# Mutating a minibinder against a DSBA-like protein

The target is a DSBA-like thioredoxin domain-containing protein from Actinomycetota.

Target sequence: MKVTYWSDFACPYCYVGETRLHKAIESLGLADDVEVEMKAFELYPDAPREVQGTTLDRFARKYRLTRAAARQRIDSISAMGRAEGIDFNYATTRNTNMFDAHRLTKLAHEQGNTRFEELCFHAYFVDNEVMSDHAVLRRLAKQAGLPEADVERVLSSDEYADAVRADEREAHSMGVNAVPFFVVDGKYTISGAQPIEEMTRVLTNARDAALAEDTTEGGACGPEGCAI

Starting binder: GLYDHMRELGFDAEDLMEAQQVKADEAAKRGATVDDPRVQAKVFAYLAEKAEVIELPEEVWEAIEEFFDEVSSREELLAALDEN

Folding the sequences together gives this model.
């Protein structure tokens, strides 16, 4: 089974959604049978590399709210994360350009490593680190177990820039304009950070459809037809 | 689709991320799919309210109302928001 999902490190529902997805996979006993690939999406593609303020500042300004009202709005999102065991500090996140984090995620995926992307979400939303800072990215990559030589090669070059842009073009060609967006076995979709129960239902359906396809040589169909 | 049109009207990627999550939450609350007309109506009502708050042009509101002709009137959409 393969799950691909378009995601961005600046996206709080992406962090909640990926956490719920992994819990659903674990609850089904599929941890060794599911490949998960994060594909790049950028909520803020024009974000500078330098910190311009916090998410609280941005929400208050964008929605013309008092800081107290903006914080209350952000706290409902943080509560979703806390229900999943994430100590969300969304109000104090420092949004910067995410492109280099996405490029390193491509390196990690080629090495079968999903730990790097998980550490990036934690660094941004829990520890409120600056994701455009190459010192931060090097430290997270080392923690994930990515080889130092590979990391330095990527950060000192444009390696994976085209792969990141290809993911973004693929999203647009599919009509994906919002994240997180999950695709299971290229057929079943999950839009947003849906409950674990819904993710479990979709994963179960995908597994059962794959088993039925393997057992239905010669085109045999049940009373309900061949639909999944 | 709707989200492509909303981007053209001035909603940014953050706005659409939030609207998608409103859709996911409403579908879960109802035990329905994201394609359920009542779930879609809630998303459209959310976008209409957001457009007013961030002071998008009047054309955005008119486009949202035009899109909603198949679902419900403006009054019914506002009532759907109050039901939560």
């Amino acid at each position: 089974m393969k799950v691909t999902y378009w995601s961005d490190f600046a996206c709080p529902y992406c962090y909640v959604g990926e956490t719920r997805l992994h819990k659903a996979i674990e609850s089904l006993g599929l941890a060794d049978d599911v490949e998960v690939e994060m594909k790049a999406f950028e909520l803020y593609p024009d974000a500078p590399r330098e910190v311009q303020g916090t998410t609280l500042d941005r929400f208050a300004r964008k929605y013309r709210l008092t800081r107290a009202a903006a914080r209350q709005r952000i706290d409902s999102i943080s509560a979703m994360g806390r229900a999943e065991g994430i100590d969300f500090n969304y109000a104090t996140t420092r949004n910067t350009n995410m492109f280099d984090a996405h490029r390193l995620t491509k390196l990690a995926h080629e090495q079968g490593n999903t730990r790097f992307e998980e550490l990036c979400f934690h660094a941004y939303f829990v520890d409120n680190e600056v994701m455009s800072d190459h010192a931060v990215l090097r430290r997270l990559a080392k923690q994930a177990g990515l080889p130092e030589a590979d990391v330095e090669r990527v950060l000192s070059s444009d390696e994976y820039a085209d792969a990141v842009r290809a993911d973004e073009r693929e999203a647009h060609s599919m009509g994906v304009n919002a994240v997180p967006f999950f695709v299971v076995d290229g057929k079943y979709t999950i839009s947003g950070a849906q409950p674990i129960e819904e993710m479990t239902r979709v994963l179960t359906n995908a597994r059962d459809a794959a088993l039925a396809e393997d057992t239905t040589e010669g085109g045999a169909c049940g009373p309900e037809g061949c639909a999944i | 689709g709707l989200y492509d049109h909303m981007r053209e009207l001035g909603f940014d990627a953050e706005d659409l991320m939030e609207a998608q999550q409103v859709k996911a939450d409403e579908a879960a609350k109802r035990g329905a799919t994201v394609d359920d007309p009542r779930v879609q109506a809630k998303v459209f009502a959310y976008l209409a309210e957001k457009a007013e708050v961030i002071e998008l042009p009047e054309e955005v509101w008119e486009a949202i109302e035009e899109f909603f002709d198949e679902v419900s009137s403006r009054e019914e959409l506002l009532a759907a928001l109050d039901e939560n």

All structures and binding effects described here are computed predictions, not measurements.

Round 1. The binder receives Q20→R/Q21→V/V34→L/I54→Y. Q20 hydrogen-bonds to the target backbone at V179 and P180, and Q21 at A193; V34 grazes target Q194, and I54 rests on target Y63. Predicted binding worsens sharply, and the starting design remains the current lead. No reliable bound arrangement emerges, possibly because the glutamines' backbone bonds are lost.

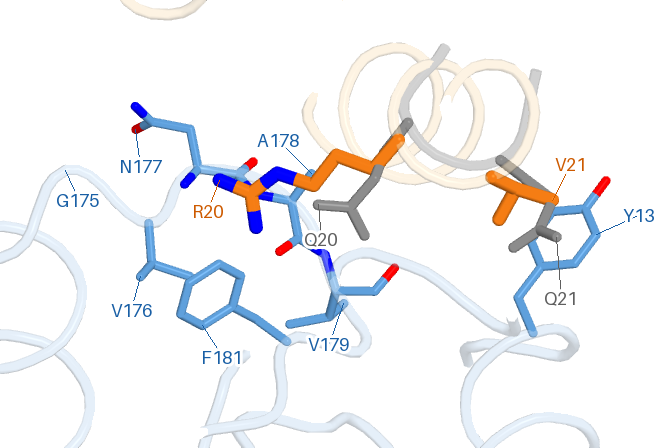
Q20→R/Q21→V laid onto the earlier pose near target Y13, A178 and V179, with old side chains gray, new ones orange and target residues blue. Only one of the repeated predictions is pictured each time, with dashes for its possible hydrogen bonds; the text goes by what most predictions agree on, which may be fewer bonds.

Round 2. Q21→L alone replaces the glutamine that lies against target Y13 and bonds to the A193 backbone. In this binder, the mutation greatly reduces predicted binding and is dropped. The binder again has no convincing placement. Leucine is similar in size but cannot hydrogen-bond through its side chain, so the amide probably matters.

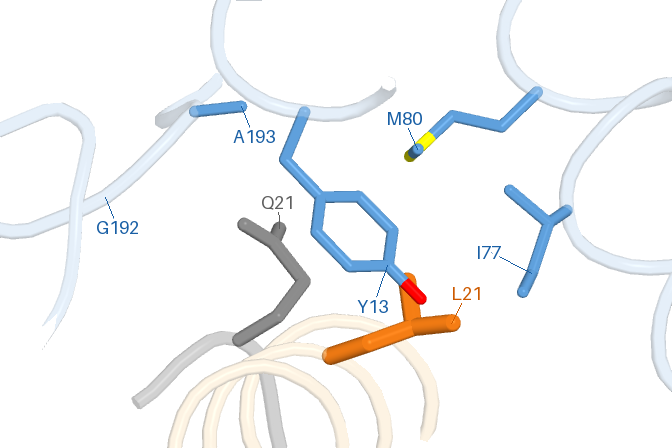
Q21→L beside target Y13, M80 and A193.

Round 3. In E18→M/A24→V/W61→F, E18 only brushes target Y13, F59 and Y63, A24 skims target S191 and Q194, and W61 has no lasting target contact. Modelled affinity improves, and this becomes the current lead. M18 settles against target Y13, F59 and I77, V24 meets target Q194, and binder D15 gains a hydrogen bond to target Y63; F61 stays unengaged. Methionine plausibly suits this hydrophobic patch better than a carboxylate, though its contribution is not isolated.

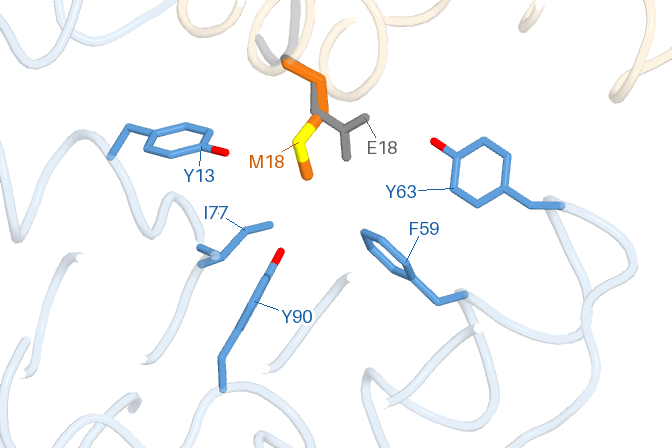
E18→M among target Y13, F59, Y63 and I77.

Round 4. D15→W/Q20→I/Q21→M replaces the backbone-binding glutamines and an aspartate that pairs with target K62 and bonds to Y63. The predicted consequence is much weaker binding, and the current lead stays. No dependable complex is obtained. Losing Q21 could suffice, as in round 2, so little can be inferred about the other mutations.

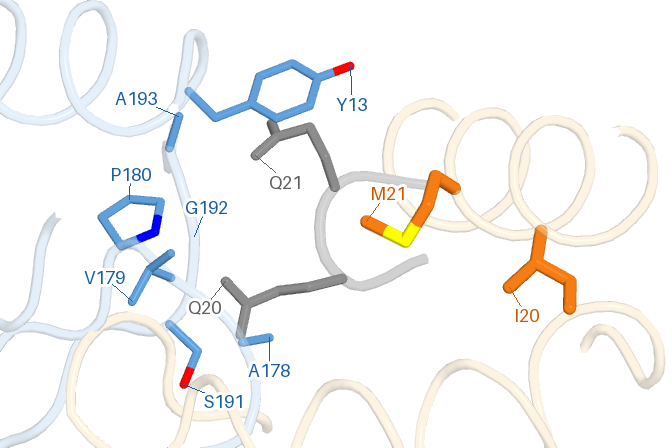
Q20→I/Q21→M laid onto the earlier pose near target Y13, P180 and A193.

Round 5. V53→E changes a valine in the binder's third helix that leans on target Y63. Computed affinity stands above that of the current lead, and E53 is carried forward. It keeps the Y63 contact and adds a salt bridge to target R73, while binder I54 now reaches target K62. The new charge pairing is the likely benefit.

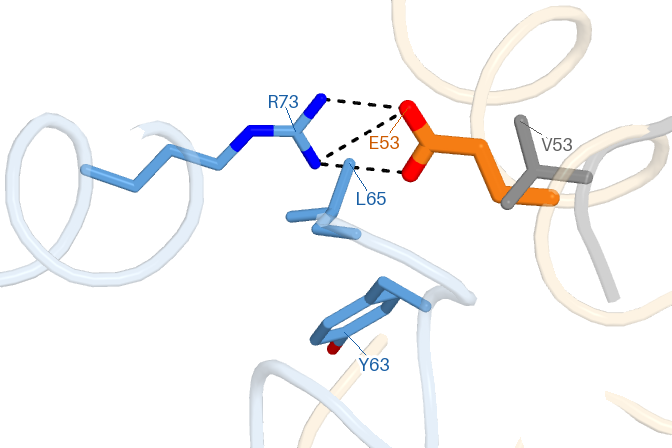
V53→E beside target Y63, L65 and R73.

Round 6. V24→N/E53→G/E55→R alters the valine on target Q194 and the glutamates paired with target R73 and R64, respectively. Incorporating them is expected to reduce affinity greatly, and none is kept. N24 hydrogen-bonds to target Q194 and the S191 backbone, but G53 and R55 largely disengage, and binder Q21 loses target A193. The new bonds apparently cannot offset these losses.

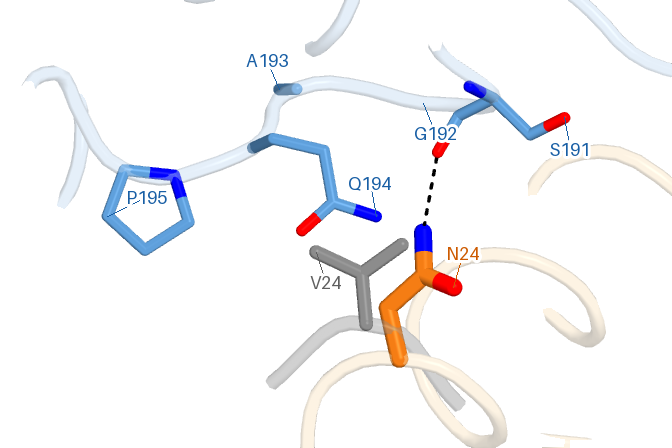
V24→N beside target S191, A193 and Q194.

Round 7. In D4→E/M18→F/E49→K/E53→H, D4 bonds to target N177 and M18 occupies the hydrophobic patch; E49 grazes target R73, with which E53 pairs. Predicted binding worsens, so the current lead stays. F18 keeps methionine's partners, but E4 scarcely reaches N177, K49 makes no stable contact, and H53 has a backbone bond to target R64 in place of the salt bridge. Removing negative charge near R73 may contribute.

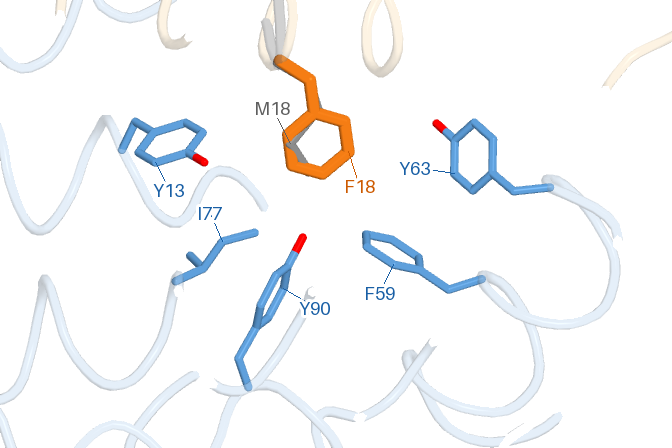
M18→F among target Y13, F59 and I77.

Round 8. A80→Y enlarges a residue in the binder's fifth helix that has no regular target partner. In this binder, it hardly alters predicted binding and is not retained. Y80 also stays off the interface, which probably explains the result; a salt bridge appearing between binder E49 and target R73 brings no evident gain.

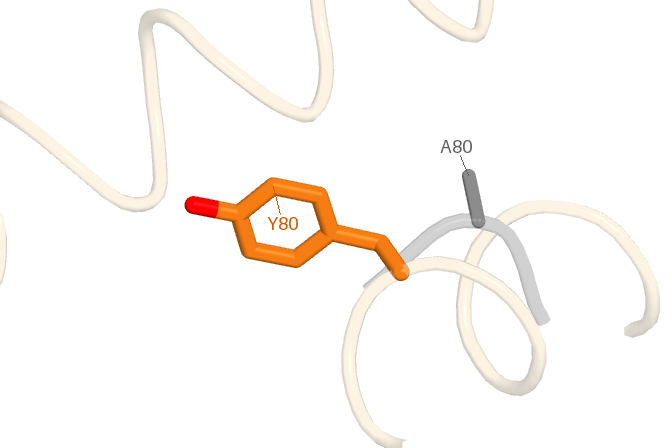
A80→Y, with the old binder laid onto the new pose and no target residue close enough to draw.

Round 9. Y3→H changes a ring in the binder's first helix that rests against target N177. Computed affinity shows no real departure from the current lead, which stays. Histidine makes the same contact, suggesting that tyrosine is not specifically needed.

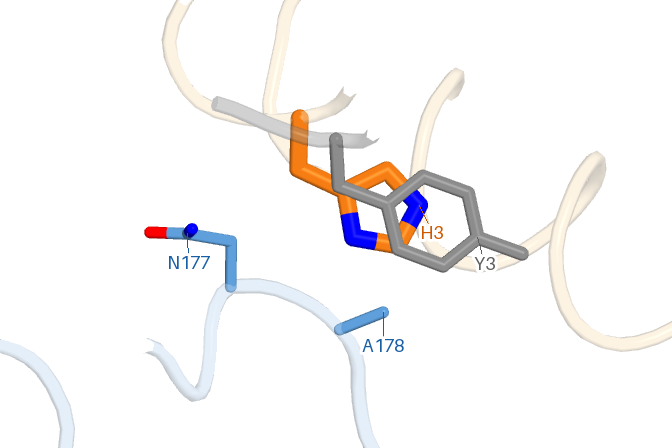
Y3→H beside target N177 and A178.

Round 10. Y3→F/V24→N/E53→G/E55→R replaces residues touching target N177, Q194, R73 and R64, respectively. The predicted consequence is weakened binding, and the set is discarded. F3 shifts to target A178, binder R7 bonds to target H172 and N177, and N24 bonds as in round 6. However, G53 and R55 lack partners, and binder Q21 again loses target A193. These recurring losses probably outweigh the added bonds.

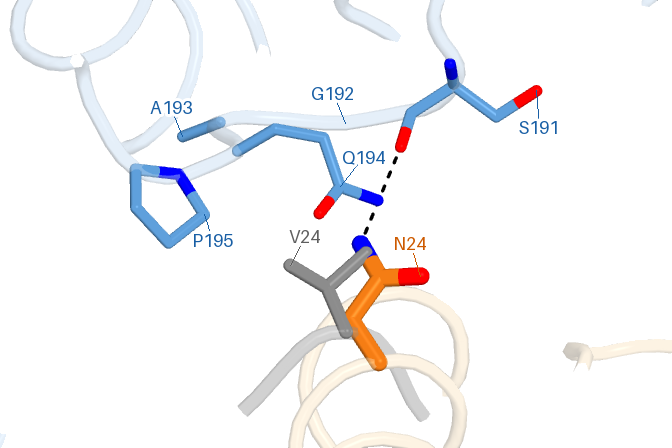
V24→N near target S191, G192 and Q194.

Round 11. In A19→L/K50→L/I54→L/E55→G, A19 has no stable target contact, K50 lies on target Y63 near R73, I54 touches target K62 and Y63, and E55 pairs with target R64. Modelled affinity stands above that of the current lead, and all four mutations are adopted. L50 and L54 preserve the packing, L19 stays unengaged, and G55 gives up the salt bridge. Relieving repulsion between binder K50 and target R73 is a plausible reason, but it is not tested alone.

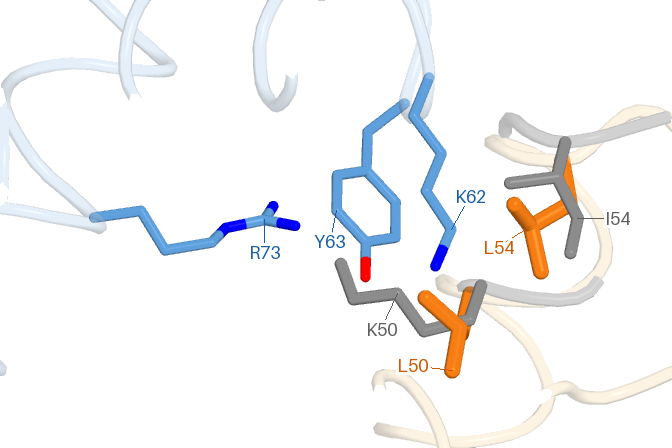
K50→L/I54→L beside target K62, Y63 and R73.

Round 12. A13→L/E14→F/L16→N/V24→I changes the binder's second helix. A13 touches target F41 and L43, L16 target N177, and V24 target Q194; E14 pairs with target R58 and K62 and hydrogen-bonds to Y44 and Y63. Incorporating the set is predicted to reduce affinity steeply, and it is dropped. L13 and I24 still pack, and N16 bonds to N177, but F14 keeps only its packing against target Y44 and F59. Loss of the glutamate's polar network is the likeliest cause, although binder Y3, D4 and M18 also lose contacts.

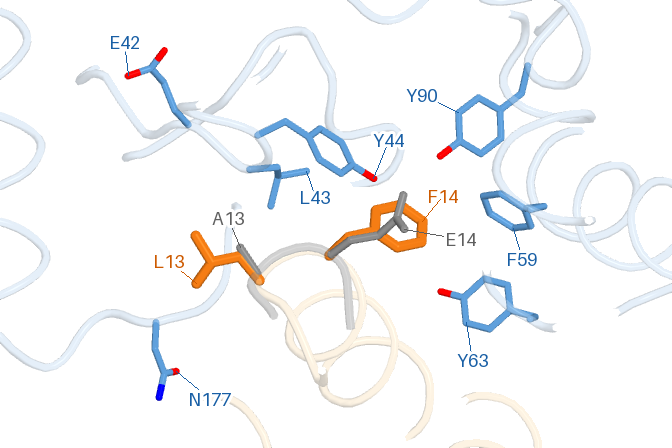
A13→L/E14→F near target L43, Y44, F59 and Y63.

Round 13. L56→Y changes a binder loop residue with no persistent target contact. Predicted binding holds, and the current lead is unchanged. Y56 finds no partner either, and binder Y3 slips off target A178, a contact that therefore seems minor.

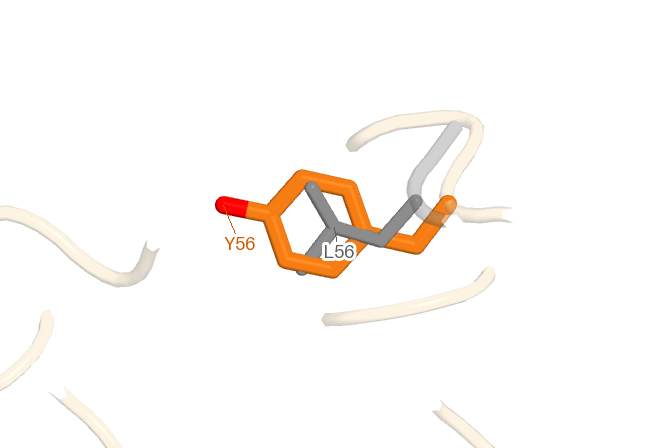
L56→Y, with no target residue close enough to draw.

Round 14. In Q20→T/K23→G/Y46→F, only Q20 starts at the interface, lying against target A178, S191 and G192 and bonding to the V179 and P180 backbone. In this binder, the set leaves predicted binding about the same and is not adopted. T20 makes only glancing contact, F46 grazes target R73, and G23 has no partner. Q20 thus appears replaceable, though new packing by binder Y3, M18 and Q21 may compensate.

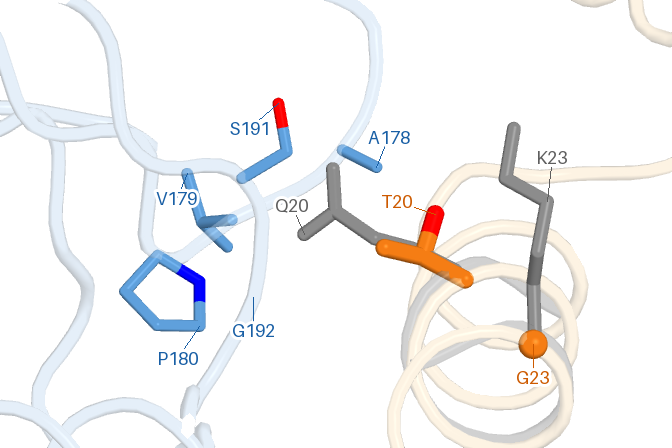
Q20→T/K23→G near target A178, P180 and S191.

Round 15. R7→T/M18→R/Q21→F/A28→M replaces residues contacting the target's N177, hydrophobic patch, A193 backbone and P195, respectively. Computed affinity falls far below that of the current lead, which stays. No trustworthy binding geometry results. Losing Q21 could again suffice, and a charge in the hydrophobic patch may add to the cost.

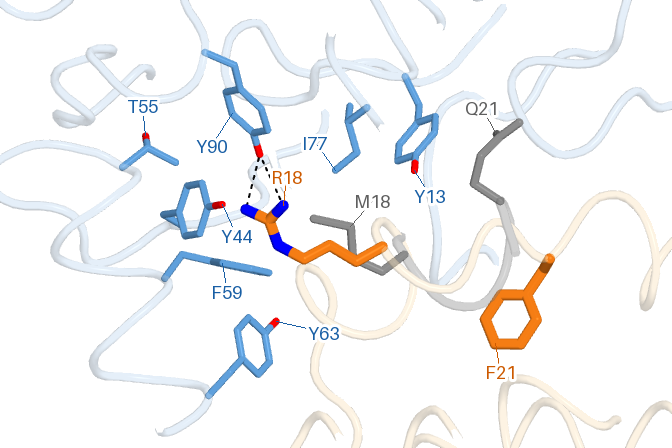
M18→R/Q21→F near target Y13, F59 and I77.

Round 16. A80→Y is tried on the current lead, where A80 still lies off the interface. The predicted consequence is preserved binding, and alanine is kept. Binder Q21 gains contact with target M80, but Y80 has no partner, consistent with a position that contributes little.

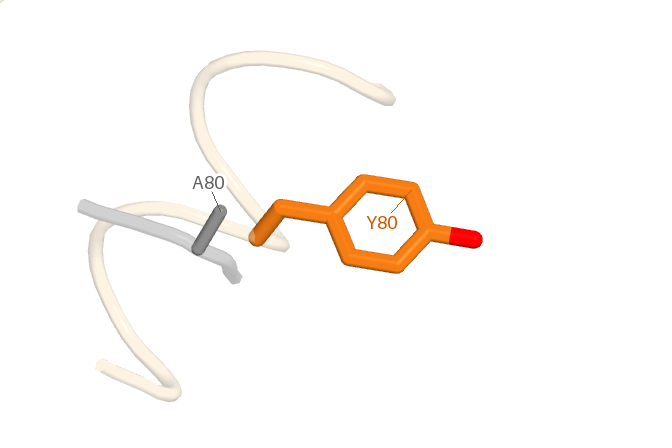
A80→Y, with no target residue near enough to be shown.

The best design is the lead from round 11, carrying E18→M/A19→L/A24→V/K50→L/V53→E/I54→L/E55→G/W61→F. Its predicted binding is far better than that of the starting design.

Final binder: GLYDHMRELGFDAEDLMMLQQVKVDEAAKRGATVDDPRVQAKVFAYLAELAEELGLPEEVFEAIEEFFDEVSSREELLAALDEN

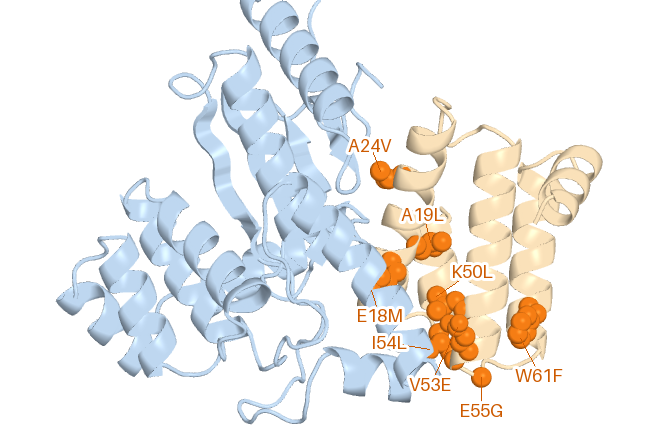
The whole final complex, with the target pale blue, the binder pale orange and side chains that differ from the start as orange spheres.

The predictions favor a binder whose second helix combines polar anchors with hydrophobic packing. The clearest preference is for glutamine at 21, bonded to the target's A193 backbone. Acidic residues at 12, 14 and 15 complement target K62, with E14 also engaging target R58, Y44 and Y63. Binder M18 fits the target's Y13, F59 and I77 patch, V24 rests on target Q194, and M17, never varied, covers target C11, P12, Y13 and L43.

On the third helix, they favor glutamate at 53 facing target R73 and, on evidence from combined mutations, leucines at 50 and 54 against target Y63. Binder positions 3, 20, 56 and 80 appear more tolerant. The predictions argue against hydrophobic replacements for Q21 and, less directly, against removing the carboxylate at 14, placing charge at 18, or presenting positive side chains to target R64 and R73.